# Reshaping a nanobody against a nicotinamidase-related amidase

A cysteine, with aspartates and tyrosines for neighbours, marks the site considered here on a nicotinamidase-related amidase from an unclassified Butyrivibrio. The binder is a 125-residue nanobody. Every structure and every verdict on binding comes from computation, with nothing measured.

Target sequence: MRVLVVIDMQKKYLSGYDEKLLSNINYEIKLAHEEEDVPIFYVKNVGLTGNRDGYDLSDELLMVSDLVFEKKSPSAFSSKAFSQKLKGLKATELEIVGVDGTSCVAKTAMDAAKLGYKTEIVRKCVGARNEKVYEKTLKKLEDAGINIL

Starting nanobody: QVQLVESGGGLVQPGGSLRLSCAASGFTKSKYPMNWVRQPPGKGLEWVSDIVGESGKTTYADSVEGRFTIIRDNDKKMVYLQMTSLKTEDTAVYYCARGLGDGLDDDFGWMFDYEGQGTQVTVSS

The predicted pose of the binder on its target:
Amino acid sequence: MRVLVVIDMQKKYLSGYDEKLLSNINYEIKLAHEEEDVPIFYVKNVGLTGNRDGYDLSDELLMVSDLVFEKKSPSAFSSKAFSQKLKGLKATELEIVGVDGTSCVAKTAMDAAKLGYKTEIVRKCVGARNEKVYEKTLKKLEDAGINIL
Amino acid sequence: QVQLVESGGGLVQPGGSLRLSCAASGFTKSKYPMNWVRQPPGKGLEWVSDIVGESGKTTYADSVEGRFTIIRDNDKKMVYLQMTSLKTEDTAVYYCARGLGDGLDDDFGWMFDYEGQGTQVTVSS
């Protein structure tokens, strides 16, 4: 079973990324949900200091499920609930979209691959603030067996 | 409880210099990446610089490379941004931010939280 994982599409972060990122992700969610019957997981960072301003998911993000997981570390696998839900669905393949391609997306993808998931990154659905670091990151992910689409 | 407190902002003329300070407490700074990010007037958030992991490897946005230096002082629990050759486009609120990672790899960038009030830098003649 394939799961689409949407990483950190939160109001706080989005002003730093390409304006088309959100629409590309929404299209991918719609395709996965309506045409492929793929479960959608949403992951969000929560605040370090108790200030929650801007931590909400974007109002414009297409929400097709109530599967929302919170994390305080880069990898979504730091959330026990996330890991447990994946096991409960007997998931074997993860598609990962969201931000940032050099951190939370990359770390989640690396952890997924290490845990034996067939792992895919969709480039047009991933935002990265530092392109030089991102190109290096993508090479590292490919070397780890992660499919970059 | 994690605290990030920025200071050292002010008004400077183009070509001037300024040093921003970030007092960071409630975590082991050398373990986590530390960042400077900025928000120019009427614009979105812009990443400026980071210093990662125990290695202390630094990276910079192209727009500031060669002019800004990020410095970490673990003994004083401070992170600094030394800014030189300031330009009007450097006008922004500057935030100190902790990376969300544990410093597993110096080659990865970091998603971060910037939760302080920030410090205003205004570069104007």
């Amino acid at each position: 079973m394939r799961v689409l994982v949407v990483i950190d599409m939160q109001k706080k972060y989005l002003s730093g990324y390409d304006e088309k990122l959100l629409s590309n992700i929404n299209y991918e969610i719609k395709l996965a949900h309506e045409e492929e019957d793929v479960p959608i997981f949403y992951v969000k960072n929560v605040g370090l200091t108790g200030n929650r301003d801007g931590y909400d998911l974007s109002d414009e993000l297409l929400m097709v499920s109530d599967l929302v997981f919170e994390k305080k570390s880069p990898s979504a696998f730091s959330s026990k609930a996330f890991s447990q839900k994946l096991k409960g669905l007997k998931a074997t393949e993860l598609e990962i979209v969201g931000v940032d391609g050099t951190s939370c997306v990359a770390k989640t993808a690396m952890d997924a691959a290490k845990l034996g998931y067939k792992t895919e990154i969709v480039r047009k659905c991933v935002g990265a603030r530092n392109e030089k670091v991102y190109e290096k990151t993508l090479k590292k992910l490919e070397d780890a067996g992660i499919n970059i689409l | 409880q994690v605290q990030l407190v920025e200071s050292g902002g002010g008004l400077v003329q183009p070509g001037g210099s300024l040093r921003l300070s970030c007092a960071a407490s409630g975590f082991t700074k050398s373990k986590y990446p530390m960042n400077w990010v900025r928000q120019p007037p009427g614009k979105g958030l812009e990443w400026v610089s980071d210093i990662v992991g125990e290695s202390g490897k630094t990276t910079y946005a192209d727009s500031v490379e060669g002019r800004f230096t990020i410095i970490r002082d673990n003994d004083k629990k401070m992170v600094y941004l030394q800014m030189t050759s300031l330009k009007t486009e450097d006008t922004a609120v500057y935030y100190c931010a902790r990376g969300l990672g544990d410093g597993l790899d110096d080659d990865f960038g970091w998603m971060f939280d910037y939760e302080g009030q920030g410090t205003q830098v205004t570069v104007s003649s």

Residues are numbered sequentially along each chain, without an antibody numbering scheme. Each mutant is built on the working design, the best so far, and compared with it.

## 1. L100F and W110F

Both swaps install phenylalanine. The starting nanobody cannot be placed reliably on the target, so its Leu100 and Trp110 have no known partners. When the pair is introduced, the predicted complex is weaker.

The mutant has no dependable placement either, so contacts cannot explain the decline. The start remains the working design.

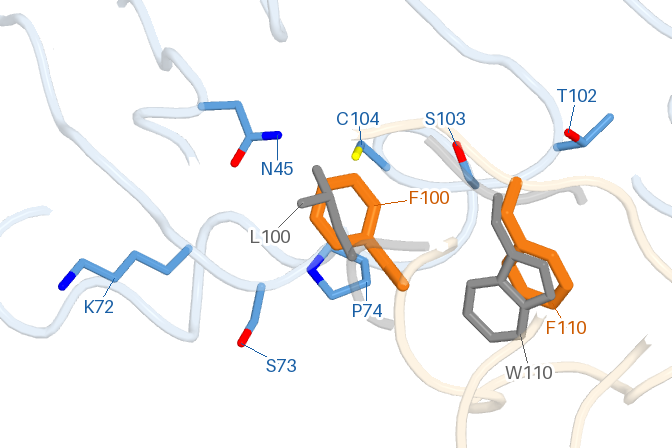
L100F and W110F, with old side chains in gray, new ones in orange, and target residues including Asn45, Pro74 and Cys104 in blue. These views use one predicted model apiece and draw its polar contacts as dashes; the text goes by what most predictions agree on, which may be fewer bonds.

## 2. D102G and L104D

These swaps remove an acid at binder position 102 and add one at 104, where the original contacts are also unknown. Carrying both, the nanobody is expected to bind less well than the working design.

Its position stays uncertain, leaving no structural explanation, and neither swap is kept.

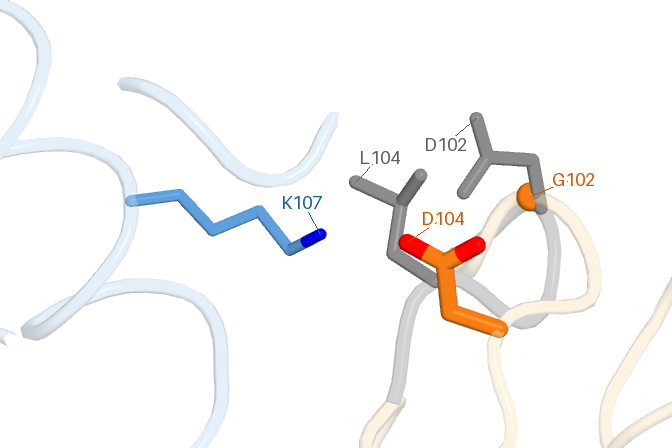
D102G and L104D near target Lys107, with the old binder laid onto the new pose.

## 3. K29F and L104D

The aspartate at 104 now comes with a phenylalanine in the nanobody's CDR1. Neither replaced residue, Lys29 or Leu104, has an assignable partner. The verdict on this mutant: it is predicted to bind far better.

The nanobody now settles into a pose, yet neither new residue touches the target consistently, so the effect may be indirect. The contrast with mutant 2 could reflect adding Phe29, retaining Asp102, or both. K29F and L104D enter the working design.

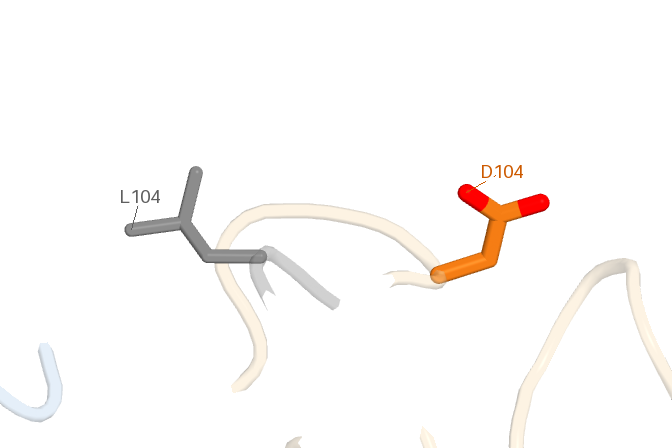
L104D with the old binder laid onto the new pose and no target residue near enough to draw.

## 4. F108Y and Y114A

Binder Phe108 rests against target Val133, while binder Tyr114 leans on target Leu48 and makes a backbone hydrogen bond to Tyr55. Evaluated together, the swaps help predicted binding.

The new Tyr108 only grazes target Thr102 and Ser103. Ala114 keeps the bond to target Tyr55 and lies against Thr49. That threonine also takes over from Leu48 as the partner of binder Val2 and gains a backbone hydrogen bond from binder Glu115. A smaller side chain may let this stretch fit the target loop more closely, though neither swap is tested alone. Both are carried forward.

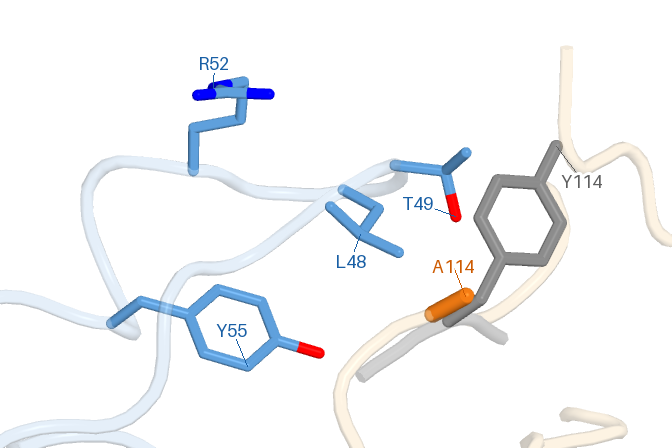
Y114A beside target Leu48, Thr49, Arg52 and Tyr55.

## 5. D107T and D113I

Binder Asp107 touches target Lys107, and binder Asp113 lies against target Leu48, their backbones hydrogen-bonded. With these swaps, the modelled interaction is severely undermined.

The pose shifts. Thr107 meets target Lys136, Thr137 and Lys140, while Ile113 still touches Leu48 but loses the backbone bond. Binder Val2 leaves target Thr49, and binder Leu45 leaves target Lys12 and Ser15. The new contacts apparently cannot repay these losses, and the mutant is dropped.

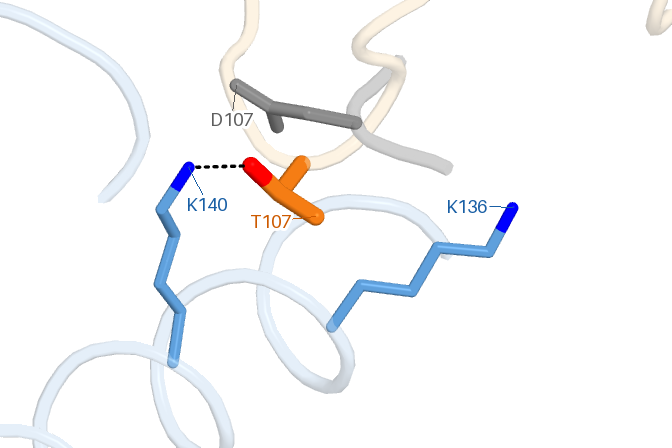
D107T near target Lys136 and Lys140, with the old binder laid onto the new pose.

## 6. L100I and D113M

Binder Leu100 nestles against target Asn45 and Pro74, and binder Asp113 pairs with target Leu48. The swaps leave the predicted hold on the target much looser than the working design's.

Ile100 reaches target Pro74, Ser103 and Lys107, and Met113 spreads over target Asn45, Leu48, Lys72 and Ser73. Again the nanobody shifts and the backbone bond to Leu48 disappears. A hydrophobic residue at 113 may disturb that alignment, although both examples include another swap. The working design stands.

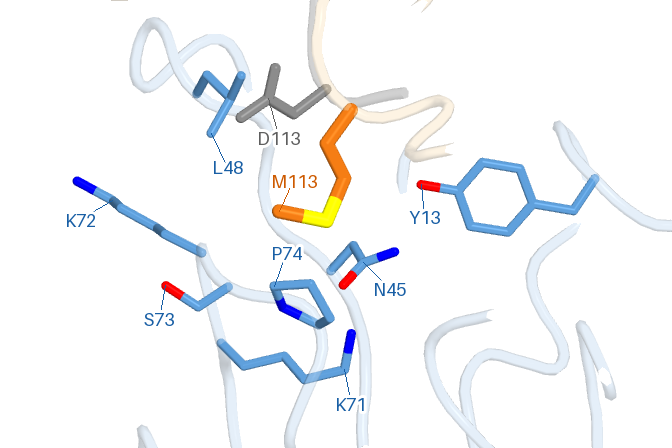
D113M among target residues including Asn45, Leu48, Lys72 and Ser73.

## 7. D102K and D104S

In the working design, Asp102 and Asp104 form salt bridges with target Lys107, and Asp102 also touches target Pro74. When the swaps are introduced, the computed complex is far weaker.

The nanobody sits differently, with neither replacement in lasting contact. Removing the acids and bringing a positive charge toward a lysine probably turns attraction into repulsion. Both aspartates stay.

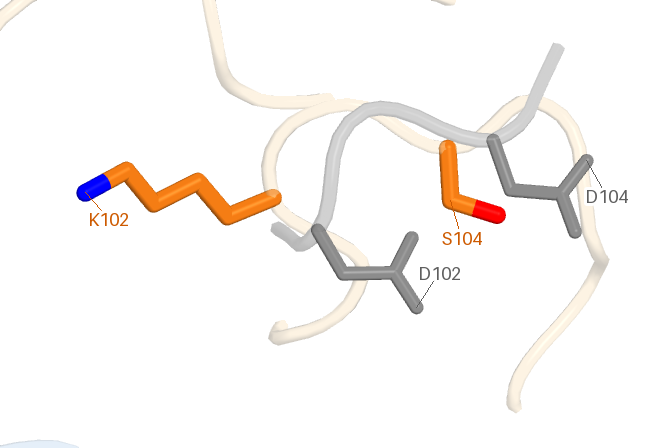
D102K and D104S with the old binder laid onto the new pose and no target residue within drawing range.

## 8. M111A and A114Y

Binder Met111 sits among target Asp8, Tyr13, Val99, Asp100 and the cysteine, Cys104. Binder Ala114 contacts target Thr49 and Tyr55. Carrying these swaps, the nanobody is greatly impaired in predicted binding.

No reliable pose emerges, and the mutant is set aside. Tyr114 is compatible with a pose in mutant 3, so suspicion falls on Ala111, which is probably too short to fill the methionine's pocket.

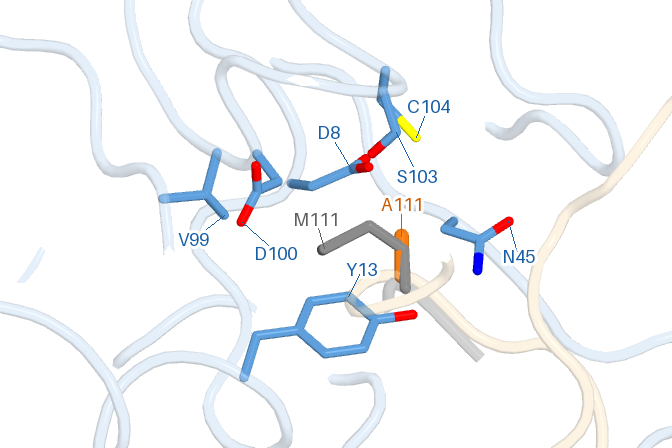
M111A amid target residues including Asp8, Tyr13, Val99 and Cys104.

## 9. M111K and A114Y

Lysine now replaces the methionine beside target Cys104, and tyrosine again replaces the alanine beside target Thr49. Here is how this mutant fares: it is expected to bind far worse.

It cannot be placed with confidence and is not kept. Lysine has the length to reach the pocket's aspartates, but burying its charge may cost too much. The accompanying A114Y prevents a firm attribution.

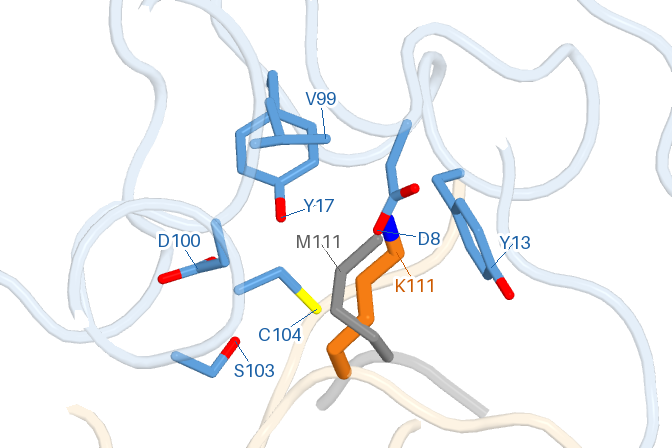
M111K with target residues including Asp8, Tyr13, Asp100 and Cys104.

## 10. D104Y and D107L

Binder Asp104 and Asp107 both meet target Lys107, the former through a salt bridge. On evaluation, this pair badly hurts modelled binding.

The new contacts cannot be read reliably. Bulky neutral residues plausibly suit the lysine less well than acids do, and the working design is unchanged.

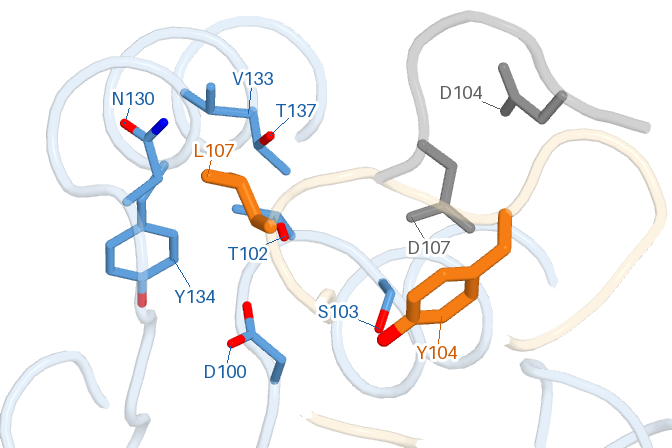
D104Y and D107L laid onto the earlier design's pose, with target residues including Thr102, Asn130 and Val133.

## 11. W110Q and A114V

Binder Trp110 lies along target Arg129 and Asn130, while binder Ala114 adjoins target Thr49. Owing to these swaps, the predicted interaction is sharply weakened.

No trustworthy pose remains. Losing the broad aromatic ring could matter, as could crowding from a branched valine, but this mutant cannot separate the two. Neither is retained.

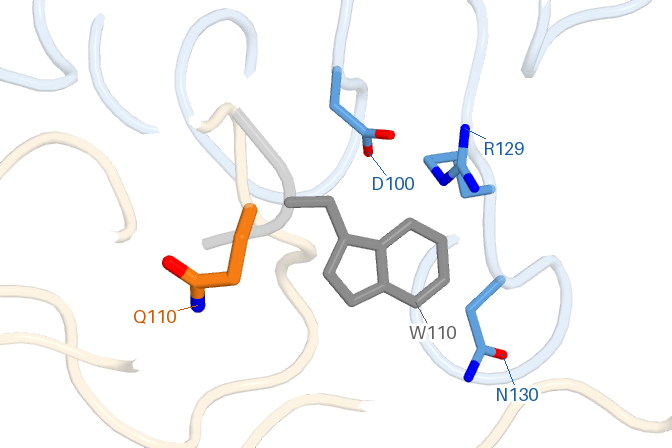
W110Q laid onto the earlier design's pose, near target Asp100, Arg129 and Asn130.

## 12. D113S and A114S

Binder Asp113 and Ala114 run alongside target Leu48 and Thr49, with backbone bonds to Leu48 and Tyr55. Swapping both for serine leaves the computed grip far looser.

The placement is uncertain and the mutant is discarded. Serine could make the same backbone bonds in principle, so the original side chains may help hold this segment in shape.

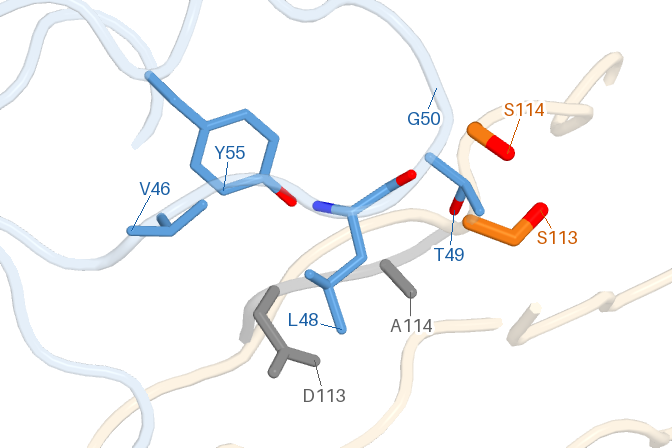
D113S and A114S laid onto the earlier design's pose, with target residues including Leu48, Thr49 and Tyr55.

## 13. D104W and D107Q

The binder's Asp104 and Asp107, both beside target Lys107, become tryptophan and glutamine. When these are introduced, the predicted complex is much weaker.

There is no dependable pose to inspect. As in mutant 10, the loss of negative charge near the lysine is a likely cause, though bulk at 104 may contribute. The aspartates remain.

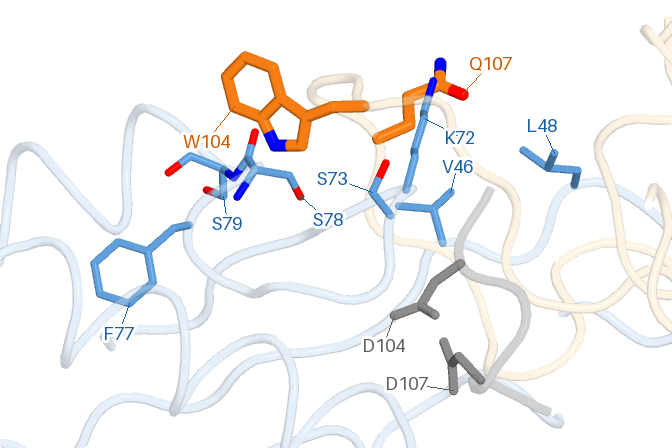
D104W and D107Q laid onto the earlier design's pose, with target residues including Lys72, Ser73 and Phe77.

## 14. G101K and D113S

Binder Gly101 just brushes target Pro74, and binder Asp113 pairs with target Leu48. Carrying both swaps, the nanobody falls far behind the working design in expected binding.

Its placement is unresolved, and it is not kept. Lysine may crowd a spot suited to glycine, but every mutant replacing Asp113 fares poorly, so either swap could be responsible.

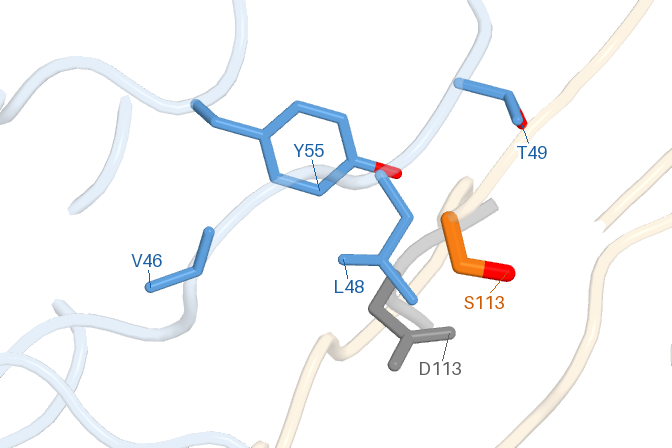
D113S laid onto the earlier design's pose, near target Val46, Leu48, Thr49 and Tyr55.

## 15. W110Q and F112Y

Binder Trp110 covers target Arg129 and Asn130. Binder Phe112 rests on target Lys12 and Tyr55, with a backbone hydrogen bond to Tyr13. The verdict here: predicted binding is about the same.

Gln110 hydrogen-bonds to target Thr102 and stays against Arg129, adding a backbone bond there. Tyr112 preserves the phenylalanine's contacts, presses on target Tyr13 and bonds to the backbone of Lys12. However, binder Asp102 loses its salt bridge, and binder Met111 parts from target Asp8. Gains and losses may cancel, and the working design stays.

Since W110Q is tolerated here, A114V becomes the likelier problem in mutant 11, unless Tyr112 is compensating.

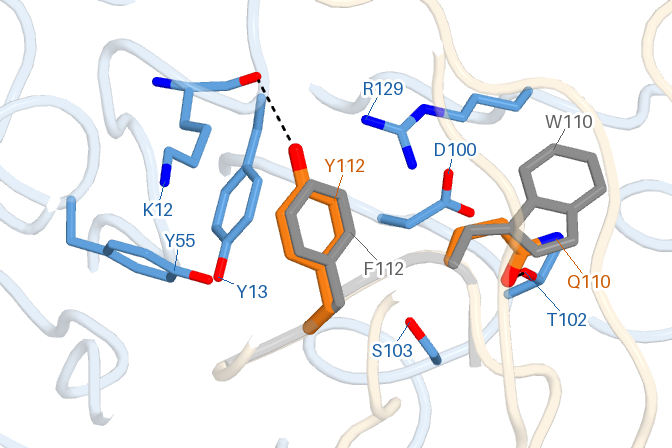
W110Q and F112Y with target residues including Lys12, Tyr13, Tyr55, Thr102 and Arg129.

## What this target wants from a binder

The best design overall is mutant 4, carrying K29F, L104D, F108Y and Y114A. It is predicted to bind far better than the start, and its interface is modelled with moderate confidence.

Final nanobody: QVQLVESGGGLVQPGGSLRLSCAASGFTFSKYPMNWVRQPPGKGLEWVSDIVGESGKTTYADSVEGRFTIIRDNDKKMVYLQMTSLKTEDTAVYYCARGLGDGDDDDYGWMFDAEGQGTQVTVSS

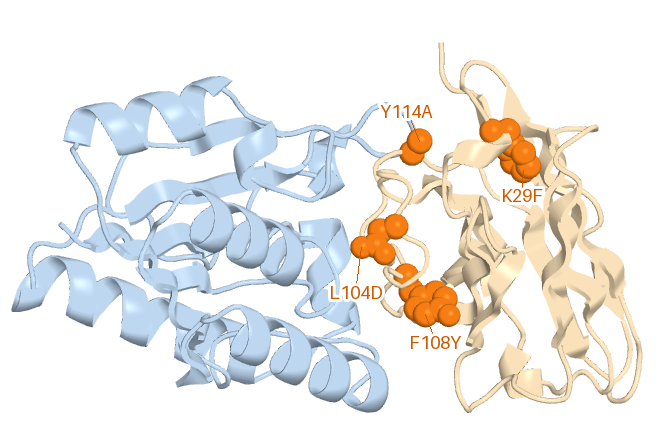
The whole final complex, with the target pale blue, the binder pale orange and side chains that differ from the start as orange spheres.

Because the swaps come in pairs, preferences at single positions are inferences. The predictions favor a long, uncharged methionine at binder position 111, reaching toward target Cys104, and an aromatic ring at 112 against target Lys12 and Tyr55. They favor aspartates at binder positions 102, 104 and 107 around target Lys107, with binder Leu100 against target Pro74.

Along target Leu48, Thr49 and Tyr55, the preferred binder segment has aspartate at 113, a small alanine at 114, and Glu115, which also forms a salt bridge with target Lys12. Binder position 110, beside target Arg129, accepts tryptophan or, together with Tyr112, glutamine. Binder Phe29 and Tyr108 arrive with predicted gains but have no clear contact role.

The predictions argue against stripping the acids near target Lys107, shortening or charging binder Met111, and replacing binder Asp113 with serine or a hydrophobic residue, even when the mutant makes new contacts elsewhere.